The target was ribonuclease HII from Streptococcus agalactiae serotype V: MATIKEIKAILETIVDLKDKRWQEYQTDSRAGVQKAILQRKKNIQSDLDEEARLEQMLVYEKKLYIEHINLIAGIDEVGRGPLAGPVVAAAVILPPNCKIKHLNDSKKIPKKKHQEIYQNILDQALAVGIGIQDSQCIDDINIYEATKHAMIDAVSHLSVAPEHLLIDAMVLDLSIPQTKIIKGDANSLSIAAASIVAKVTRDKIMSDYDSTYPGYAFSKNAGYGTKEHLEGLQKYGITPIHRKSFEPIKSML

The starting binder was a 123-residue nanobody, numbered sequentially along its chain: QVQLVESGGGLVQAGGSLRLSCAASGSISIIGFWGWYRQAPGKERELVAAINRSGYALYADSVKGRFTISRDNAKNTVYLQMNSLKPEDTAVYYCNFLATISSGGIQLLGYYWGKGTPVTVSS

Here is the predicted structure of the unmutated complex.
């Protein structure tokens, strides 16, 4: 009679909910065996659901694959809303049908998972480009134009020329064919990849600024107008990385 | 500091073979993808081949079936095996890779480019 540990090891080799081997263990009266079966079936179903979710996130890419367009750059930015720090854009080219487990809209991913998914993106990507526009640029040309410049810079840093751009809610002044996708980071795996790269990059920048300008909690809030950030503004005033064109900073001048 | 050393270029007869290599050294945190590019006189630099960390390779149409890109992660080295060479393959060949660099105490992704290695294919 096999031990519960031995049965768990066998169950880990089963990847199909319709595998004939389930029948062999379903009649085992031990609670530990029945719990192991239930947990394994749940894990298999979770993997199937994730595969289907990733397939759905490739809908825009697959339309381009049908047209023999395989070098697709997903583009997104982070940092339009903060009171401090840069806007950061990323451009990412993934291999065709690339599926990165758990990749989603960065807001739907627990922060503790961001670094793992970021590393997986870097392992799979064919090209990555980063564009950064600082608070001075944002003040000089506004946040909308600074975002466009950051995205154009990100594209220009790609070492593989993209054939097509998938862009979250924006069109760039480039001759490269483009598709604007509303909520693109939720609907395109390429844009989701770009959103994570941009987010991780900007979070590292703001964490370093927390060391340079203590008292604003930049490592926690990434420059967004949280209670701690606003308290720091009242206590220590405006730093060189604050966006002077944004309220409440503009009114403090 | 990051350094790239390309080697393996030279003069070869049409139909011949060359193997280019590019070794990276220095303070490198993460190497993502490698690429090979070439630039012929009076032309823009073009992609020849790229390879990601998992071994997925991309080739320009003009070199498919003749060129093979590979990487040795333990040696931080990328290779380009060039077979059935044609006079139109004559160019300076550049390698690059994506790595993390430090700027102002932060780690940013950056591209590093080699100085190039000339390849001449005679007819």
């Amino acid at each position: 009679m096999a031990t519960i540990k031995e049965i768990k090891a066998i169950l880990e080799t089963i990847v199909d909910l319709k595998d004939k081997r389930w029948q062999e263990y379903q009649t085992d009266s031990r609670a530990g065996v029945q719990k192991a079966i239930l947990q394994r079936k749940k894990n298999i179903q979770s993997d199937l659901d994730e595969e289907a979710r990733l397939e759905q996130m490739l809908v825009y890419e697959k339309k381009l694959y049908i047209e023999h367009i395989n070098l697709i750059a997903g583009i997104d930015e982070v940092g339009r809303g903060p009171l401090a720090g840069p806007v950061v854009a990323a451009a990412v080219i993934l291999p065709p049908n690339c599926k990165i487990k758990h990749l989603n809209d960065s807001k739907k991913i627990p922060k503790k998972k961001h670094q793992e998914i970021y590393q997986n993106i870097l392992d799979q990507a064919l090209a990555v480009g980063i564009g950064i526009q600082d608070s001075q640029c944002i003040d000089d040309i506004n946040i909308y134009e600074a975002t466009k410049h950051a995205m154009i810079d990100a594209v220009s840093h790609l070492s593989v020329a993209p054939e097509h751009l998938l862009i979250d809610a924006m069109v760039l002044d480039l001759s490269i064919p483009q598709t604007k996708i509303i909520k693109g980071d939720a609907n395109s795996l390429s844009i989701a990849a770009a959103s994570i790269v941009a987010k991780v990059t900007r979070d590292k920048i703001m964490s370093d600024y927390d060391s340079t300008y203590p008292g604003y909690a930049f490592s926690k809030n990434a420059g967004y107008g949280t209670k701690e950030h606003l308290e720091g503004l009242q206590k220590y005033g405006i730093t060189p990385i604050h966006r002077k064109s944004f309220e409440p900073i503009k009114s403090m001048l | 500091q990051v350094q790239l050393v390309e080697s393996g270029g030279g003069l070869v007869q049409a139909g011949g073979s060359l193997r280019l290599s590019c070794a990276a050294s220095g303070s490198i945190s993460i190497i993502g993808f490698w690429g090979w590019y070439r630039q012929a006189p009076g032309k823009e630099r073009e992609l020849v081949a790229a390879i990601n960390r998992s071994g997925y390779a991309l080739y320009a149409d003009s070199v498919k079936g003749r060129f093979t890109i590979s990487r040795d992660n333990a040696k931080n080295t990328v290779y380009l095996q060039m077979n059935s060479l044609k006079p139109e393959d004559t160019a300076v060949y550049y390698c690059n890779f994506l790595a993390t660099i430090s700027s102002g105490g932060i780690q940013l992704l950056g591209y590093y480019w080699g100085k190039g290695t000339p390849v001449t294919v005679s007819s």

The site on the target included the Leu126–Val128 strand, flanked by helical Leu122–Gln124 and by loops carrying Pro95, Pro96, Ser159 and Val160. The nanobody met it with all three CDRs and two framework residues. All structures and binding outcomes described here were predicted by computer, not measured. Each step was compared with the baseline, the best design up to that point.

In step 1, Q107D probably improved predicted binding. Gln107 in CDR3 had only grazed target Lys204, whereas Asp107 hydrogen-bonded to it through its own backbone. A negative charge near the lysine may have helped, although no salt bridge appeared. The replacement joined the baseline.

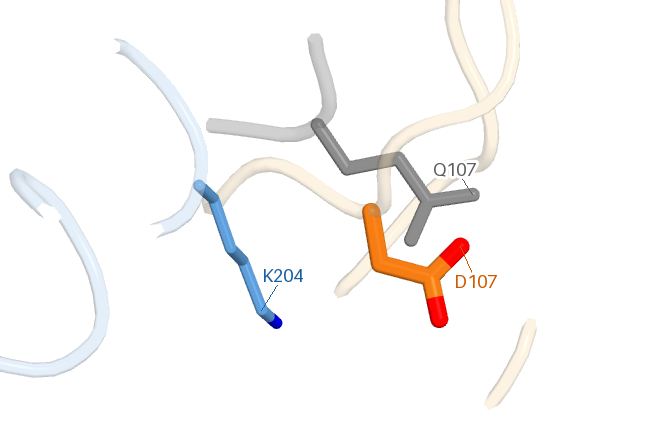
Q107D beside target Lys204, with the old side chain in gray, the new one in orange and target residues in blue. Throughout, dashed lines are the polar contacts of just the one model drawn; some don't hold up in repeat predictions, and the text doesn't count them.

In step 2, Y111N was predicted to fall far behind the baseline. Tyr111 in CDR3 had rested against target Val128 and hydrogen-bonded to the backbone of Val128 and Gly129. Asn111 merely brushed target His157 and Ser159, suggesting that it was too short to reach the strand. Tyr111 was retained.

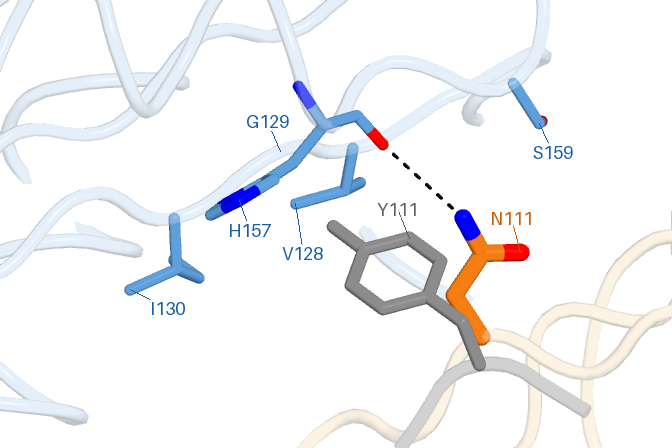
Y111N with target Val128, Gly129, Ile130, His157 and Ser159.

Given Y56D in step 3, the model expected greatly diminished binding. The CDR2 tyrosine had covered target Pro95, Pro96 and Leu126, while aspartate scarcely reached Pro95. Binder Phe33 also lost contact with target Ala127. A short, charged side chain presumably suited this nonpolar patch poorly, and the replacement was dropped.

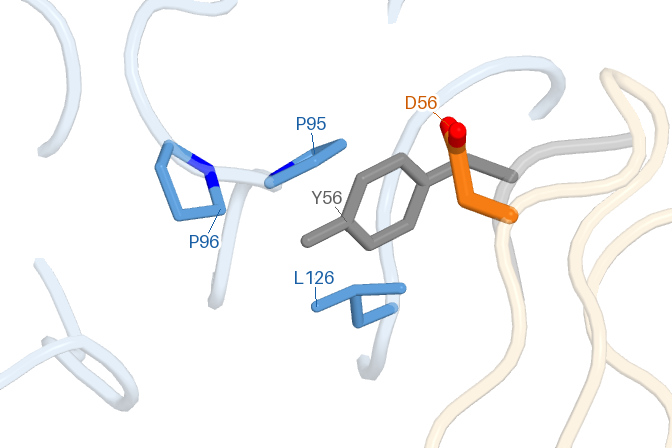
Y56D with target Pro95, Pro96 and Leu126.

The computed effect of L109Y in step 4 was to weaken binding sharply. Leu109 in CDR3 had contacted target Leu122 and Ile130, but tyrosine kept only Ile130, and binder Ile106 came away from target Asp208. The larger ring may have fitted badly between these aliphatic residues and disturbed the loop. Leucine stayed.

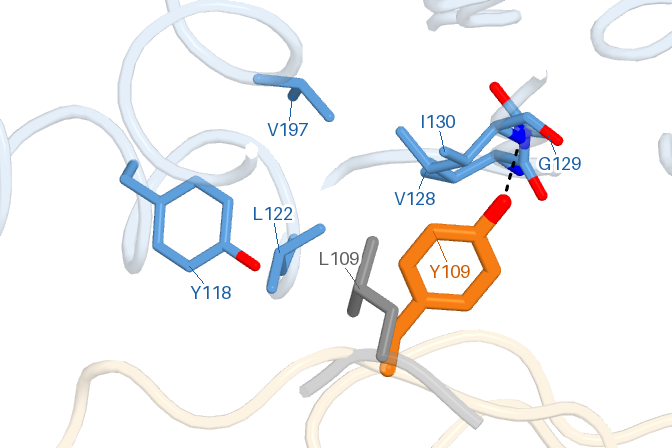
L109Y with target Tyr118, Leu122, Val128, Gly129, Ile130 and Val197.

In step 5, T100W/D107Y appeared highly detrimental to predicted binding. In CDR3, Trp100 pressed on target Leu122, which threonine had hardly reached, and Tyr107 lay against target Lys204 without the earlier hydrogen bond. The binder shifted: its Ile106 traded target Asp208 for Tyr118, its Leu108 gained target Ile130, and its Leu109 lost both Leu122 and Ile130. The added bulk may have displaced the loop, but neither replacement could be blamed individually. Both were discarded.

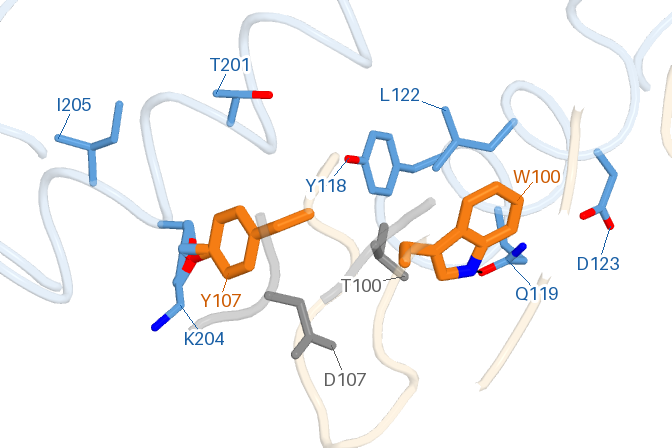
T100W/D107Y with target Tyr118, Gln119, Leu122, Asp123, Thr201, Lys204 and Ile205.

In step 6, Y56L probably impaired modelled binding severely. The model could no longer place the binder reliably, so no new contacts could be assigned. Together with the aspartate result, this suggested that target Pro95, Pro96 and Leu126 needed more than a hydrophobic partner, perhaps the flat aromatic face that often stacks well on prolines. Tyr56 remained.

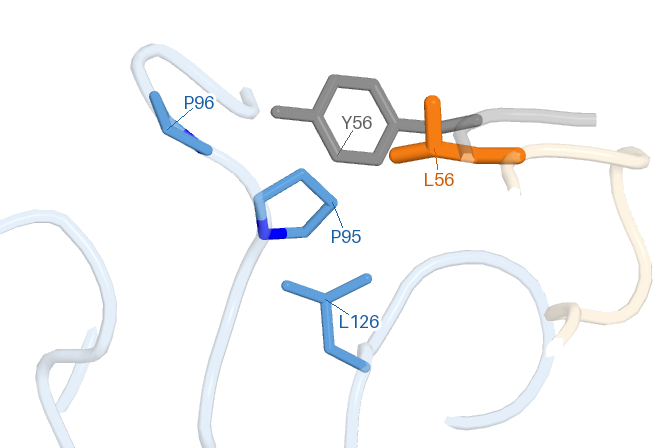
Y56L with target Pro95, Pro96 and Leu126.

In step 7, G32Y/I106S was predicted to come out ahead of the baseline. In CDR1, Gly32 had made only glancing contact with target Leu122; Tyr32 packed against it and hydrogen-bonded to target Gln119. In CDR3, Ser106 kept isoleucine's contact with target Lys204 and replaced packing on Asp208 with backbone and side-chain hydrogen bonds, as suits a hydroxyl beside a carboxylate. Binder Leu108 gained target Lys204, while binder Leu109 lost target Ile130. Either replacement could have supplied the gain, and both were carried forward.

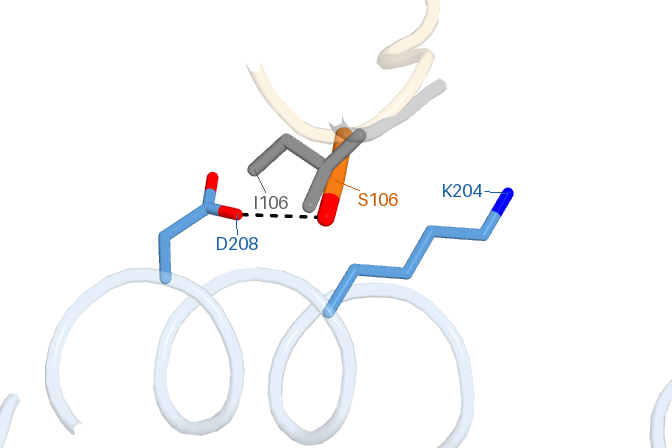
I106S with target Lys204 and Asp208.

With L58W/D107E in step 8, the model expected much poorer binding. Trp58 in CDR2 kept leucine's contact with target Leu71 and added Leu126, which binder Tyr56 lost. Glu107 made no lasting contact, forfeiting the bond to target Lys204. Binder Tyr37 lost its bond to the target Ser159 backbone, and binder Leu108 left Lys204. New contacts from binder Ser54 to target Asp123 and binder Trp113 to target Ser159 evidently did not compensate. Crowding by tryptophan and the extra length of glutamate were both plausible causes, and neither replacement was kept.

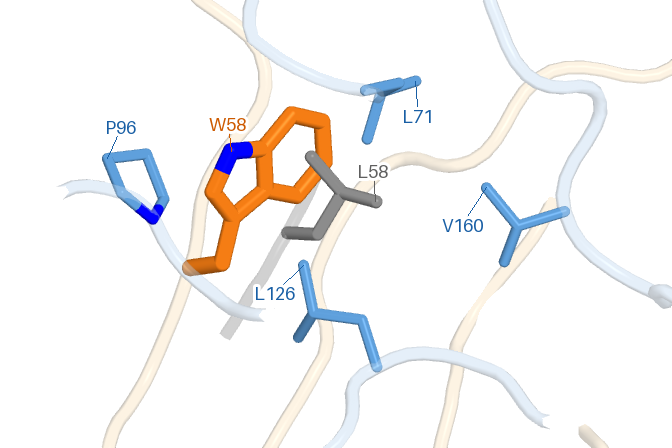
L58W with target Leu71, Pro96, Leu126 and Val160.

What N52W did in step 9 was to weaken predicted binding greatly. Asn52 in CDR2 had sat against target Gln124 and hydrogen-bonded to its backbone. Tryptophan yielded no dependable binding geometry, possibly because the indole could not fit so close to the target's main chain. Asn52 was retained.

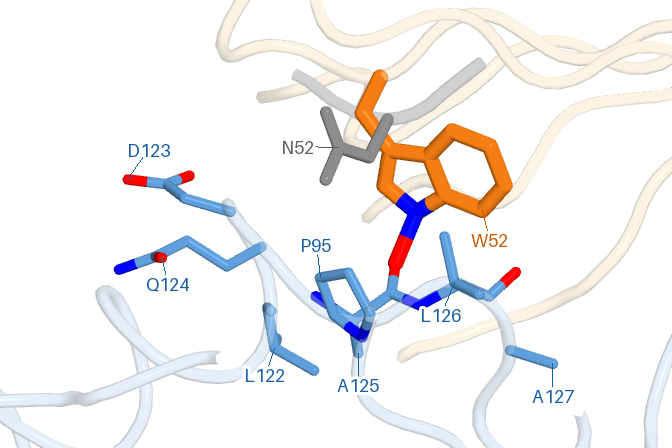
N52W with target Pro95, Leu122, Asp123, Gln124, Ala125, Leu126 and Ala127.

In step 10, F33P appeared beneficial to modelled binding. Phe33 in CDR1 had spread across target Ala125 to Val128, whereas proline touched only Leu126. Elsewhere, binder Ser54 gained a hydrogen bond to target Gln124, and binder Tyr111 one to target Ser159. The smaller residue may have let the surrounding loops settle more closely. Pro33 entered the baseline.

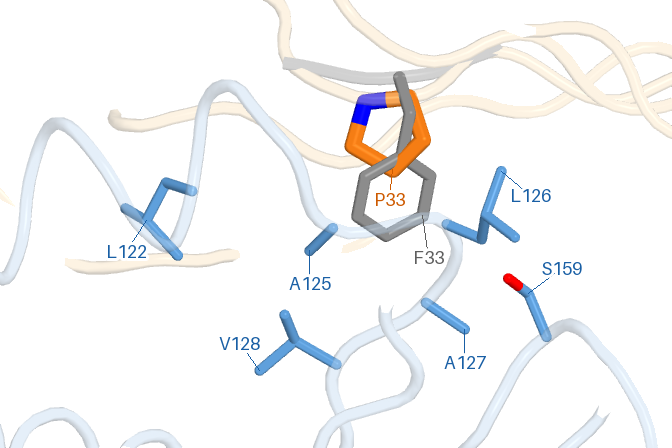
F33P with target Leu122, Ala125, Leu126, Ala127, Val128 and Ser159.

In step 11, P33N probably made little difference to predicted binding. Asparagine exchanged proline's contact with target Leu126 for a hydrogen bond to the target Ala125 backbone. This suggested that compactness mattered more here than proline's rigidity. The baseline kept proline.

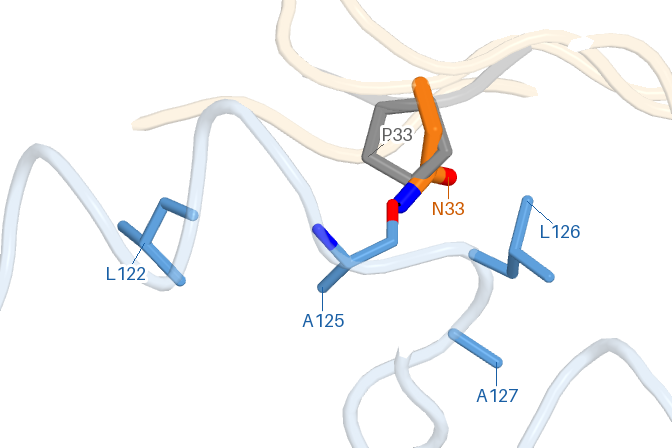
P33N with target Leu122, Ala125, Leu126 and Ala127.

In step 12, Y32V was expected to trail the baseline. Valine still met target Leu122 but lost both packing and hydrogen bonding with Gln119. Binder Tyr111 exchanged target Ser159 for His157, and binder Leu109 regained target Ile130. Tyrosine's reach and hydroxyl therefore seemed to contribute, and it was retained.

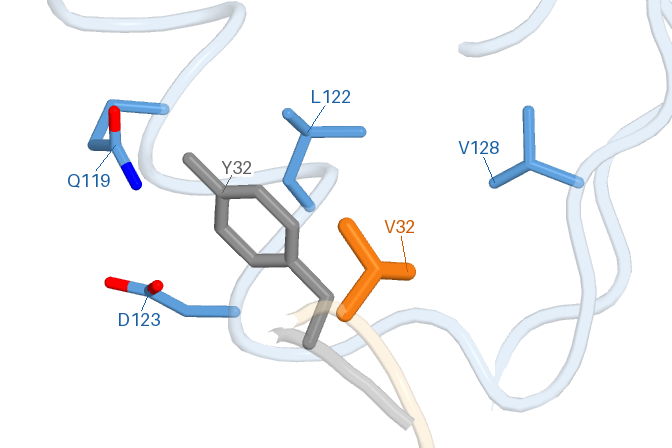
Y32V with target Gln119, Leu122, Asp123 and Val128.

Given Y111W in step 13, the model expected essentially unaltered binding. Tryptophan preserved the hydrogen bond to the target Val128 backbone and the packing on Val128 and Ser159, adding Ala127 but losing the bond to Ser159. Binder Ser106 gained a backbone bond to target Asp208. Unlike asparagine, either large aromatic donor apparently served at position 111. The baseline was unchanged.

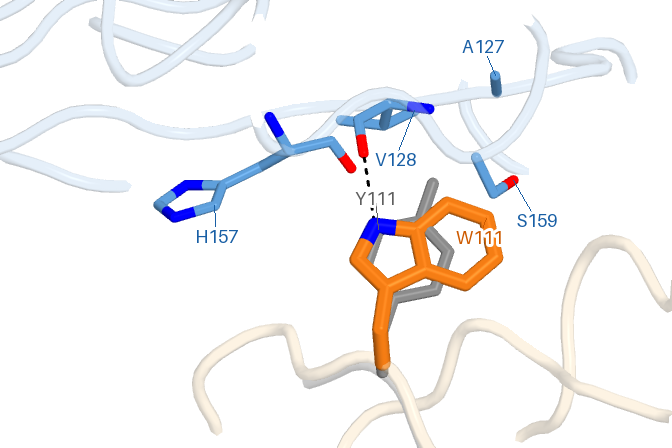
Y111W with target Ala127, Val128, His157 and Ser159.

The predicted effect of P33Y/R53K in step 14 was to weaken binding markedly. Tyr33 kept target Leu126 and added Ala127 and a bond to the Val128 backbone. Lys53 in CDR2 reproduced arginine's salt bridge, packing and backbone bond with target Asp123. Binder Tyr111 lost target Ser159 and gained a bond to the target Ile130 backbone. Renewed bulk at position 33 would fit the earlier results, but the two replacements were not separated. Neither was adopted.

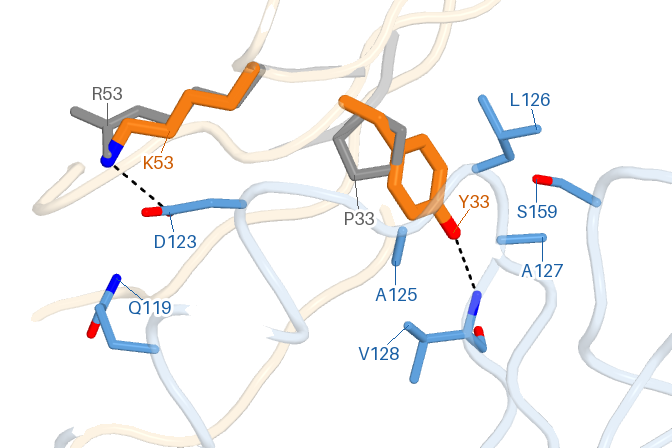
P33Y/R53K with target Gln119, Asp123, Ala125, Leu126, Ala127, Val128 and Ser159.

The best design carried G32Y/F33P/I106S/Q107D, had a confidently modelled interface and was predicted to bind far better than the start: QVQLVESGGGLVQAGGSLRLSCAASGSISIIYPWGWYRQAPGKERELVAAINRSGYALYADSVKGRFTISRDNAKNTVYLQMNSLKPEDTAVYYCNFLATISSGGSDLLGYYWGKGTPVTVSS

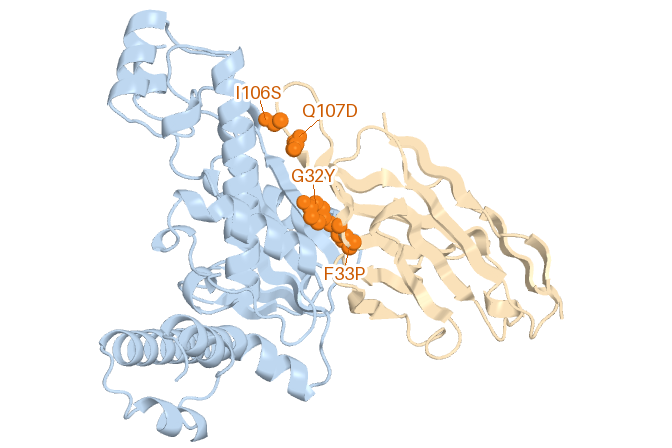
The whole final complex, with the target in pale blue, the binder in pale orange and the changed side chains as orange spheres.

Overall, the predictions favored aromatic side chains at three binder positions: Tyr56 over target Pro95, Pro96 and Leu126; tyrosine or tryptophan at 111, bonded to the target Val128 backbone; and Tyr32 reaching target Gln119 and Leu122. They favored compact residues nearby, namely proline or asparagine at 33, Asn52 against target Gln124, and Leu109 against target Leu122. At target Lys204 and Asp208 they favored short polar partners, Asp107 and possibly Ser106, which was never introduced alone. Binder Arg53 paired with target Asp123, and framework Tyr37 and Leu47 met target Ser159 and Val160, although their individual contributions were not established. The predictions argued against shrinking positions 32, 56 or 111 and against large rings at 33, 52 or 109. Added bulk at 58, 100 and 107 was disfavored only in paired replacements, making that warning less certain.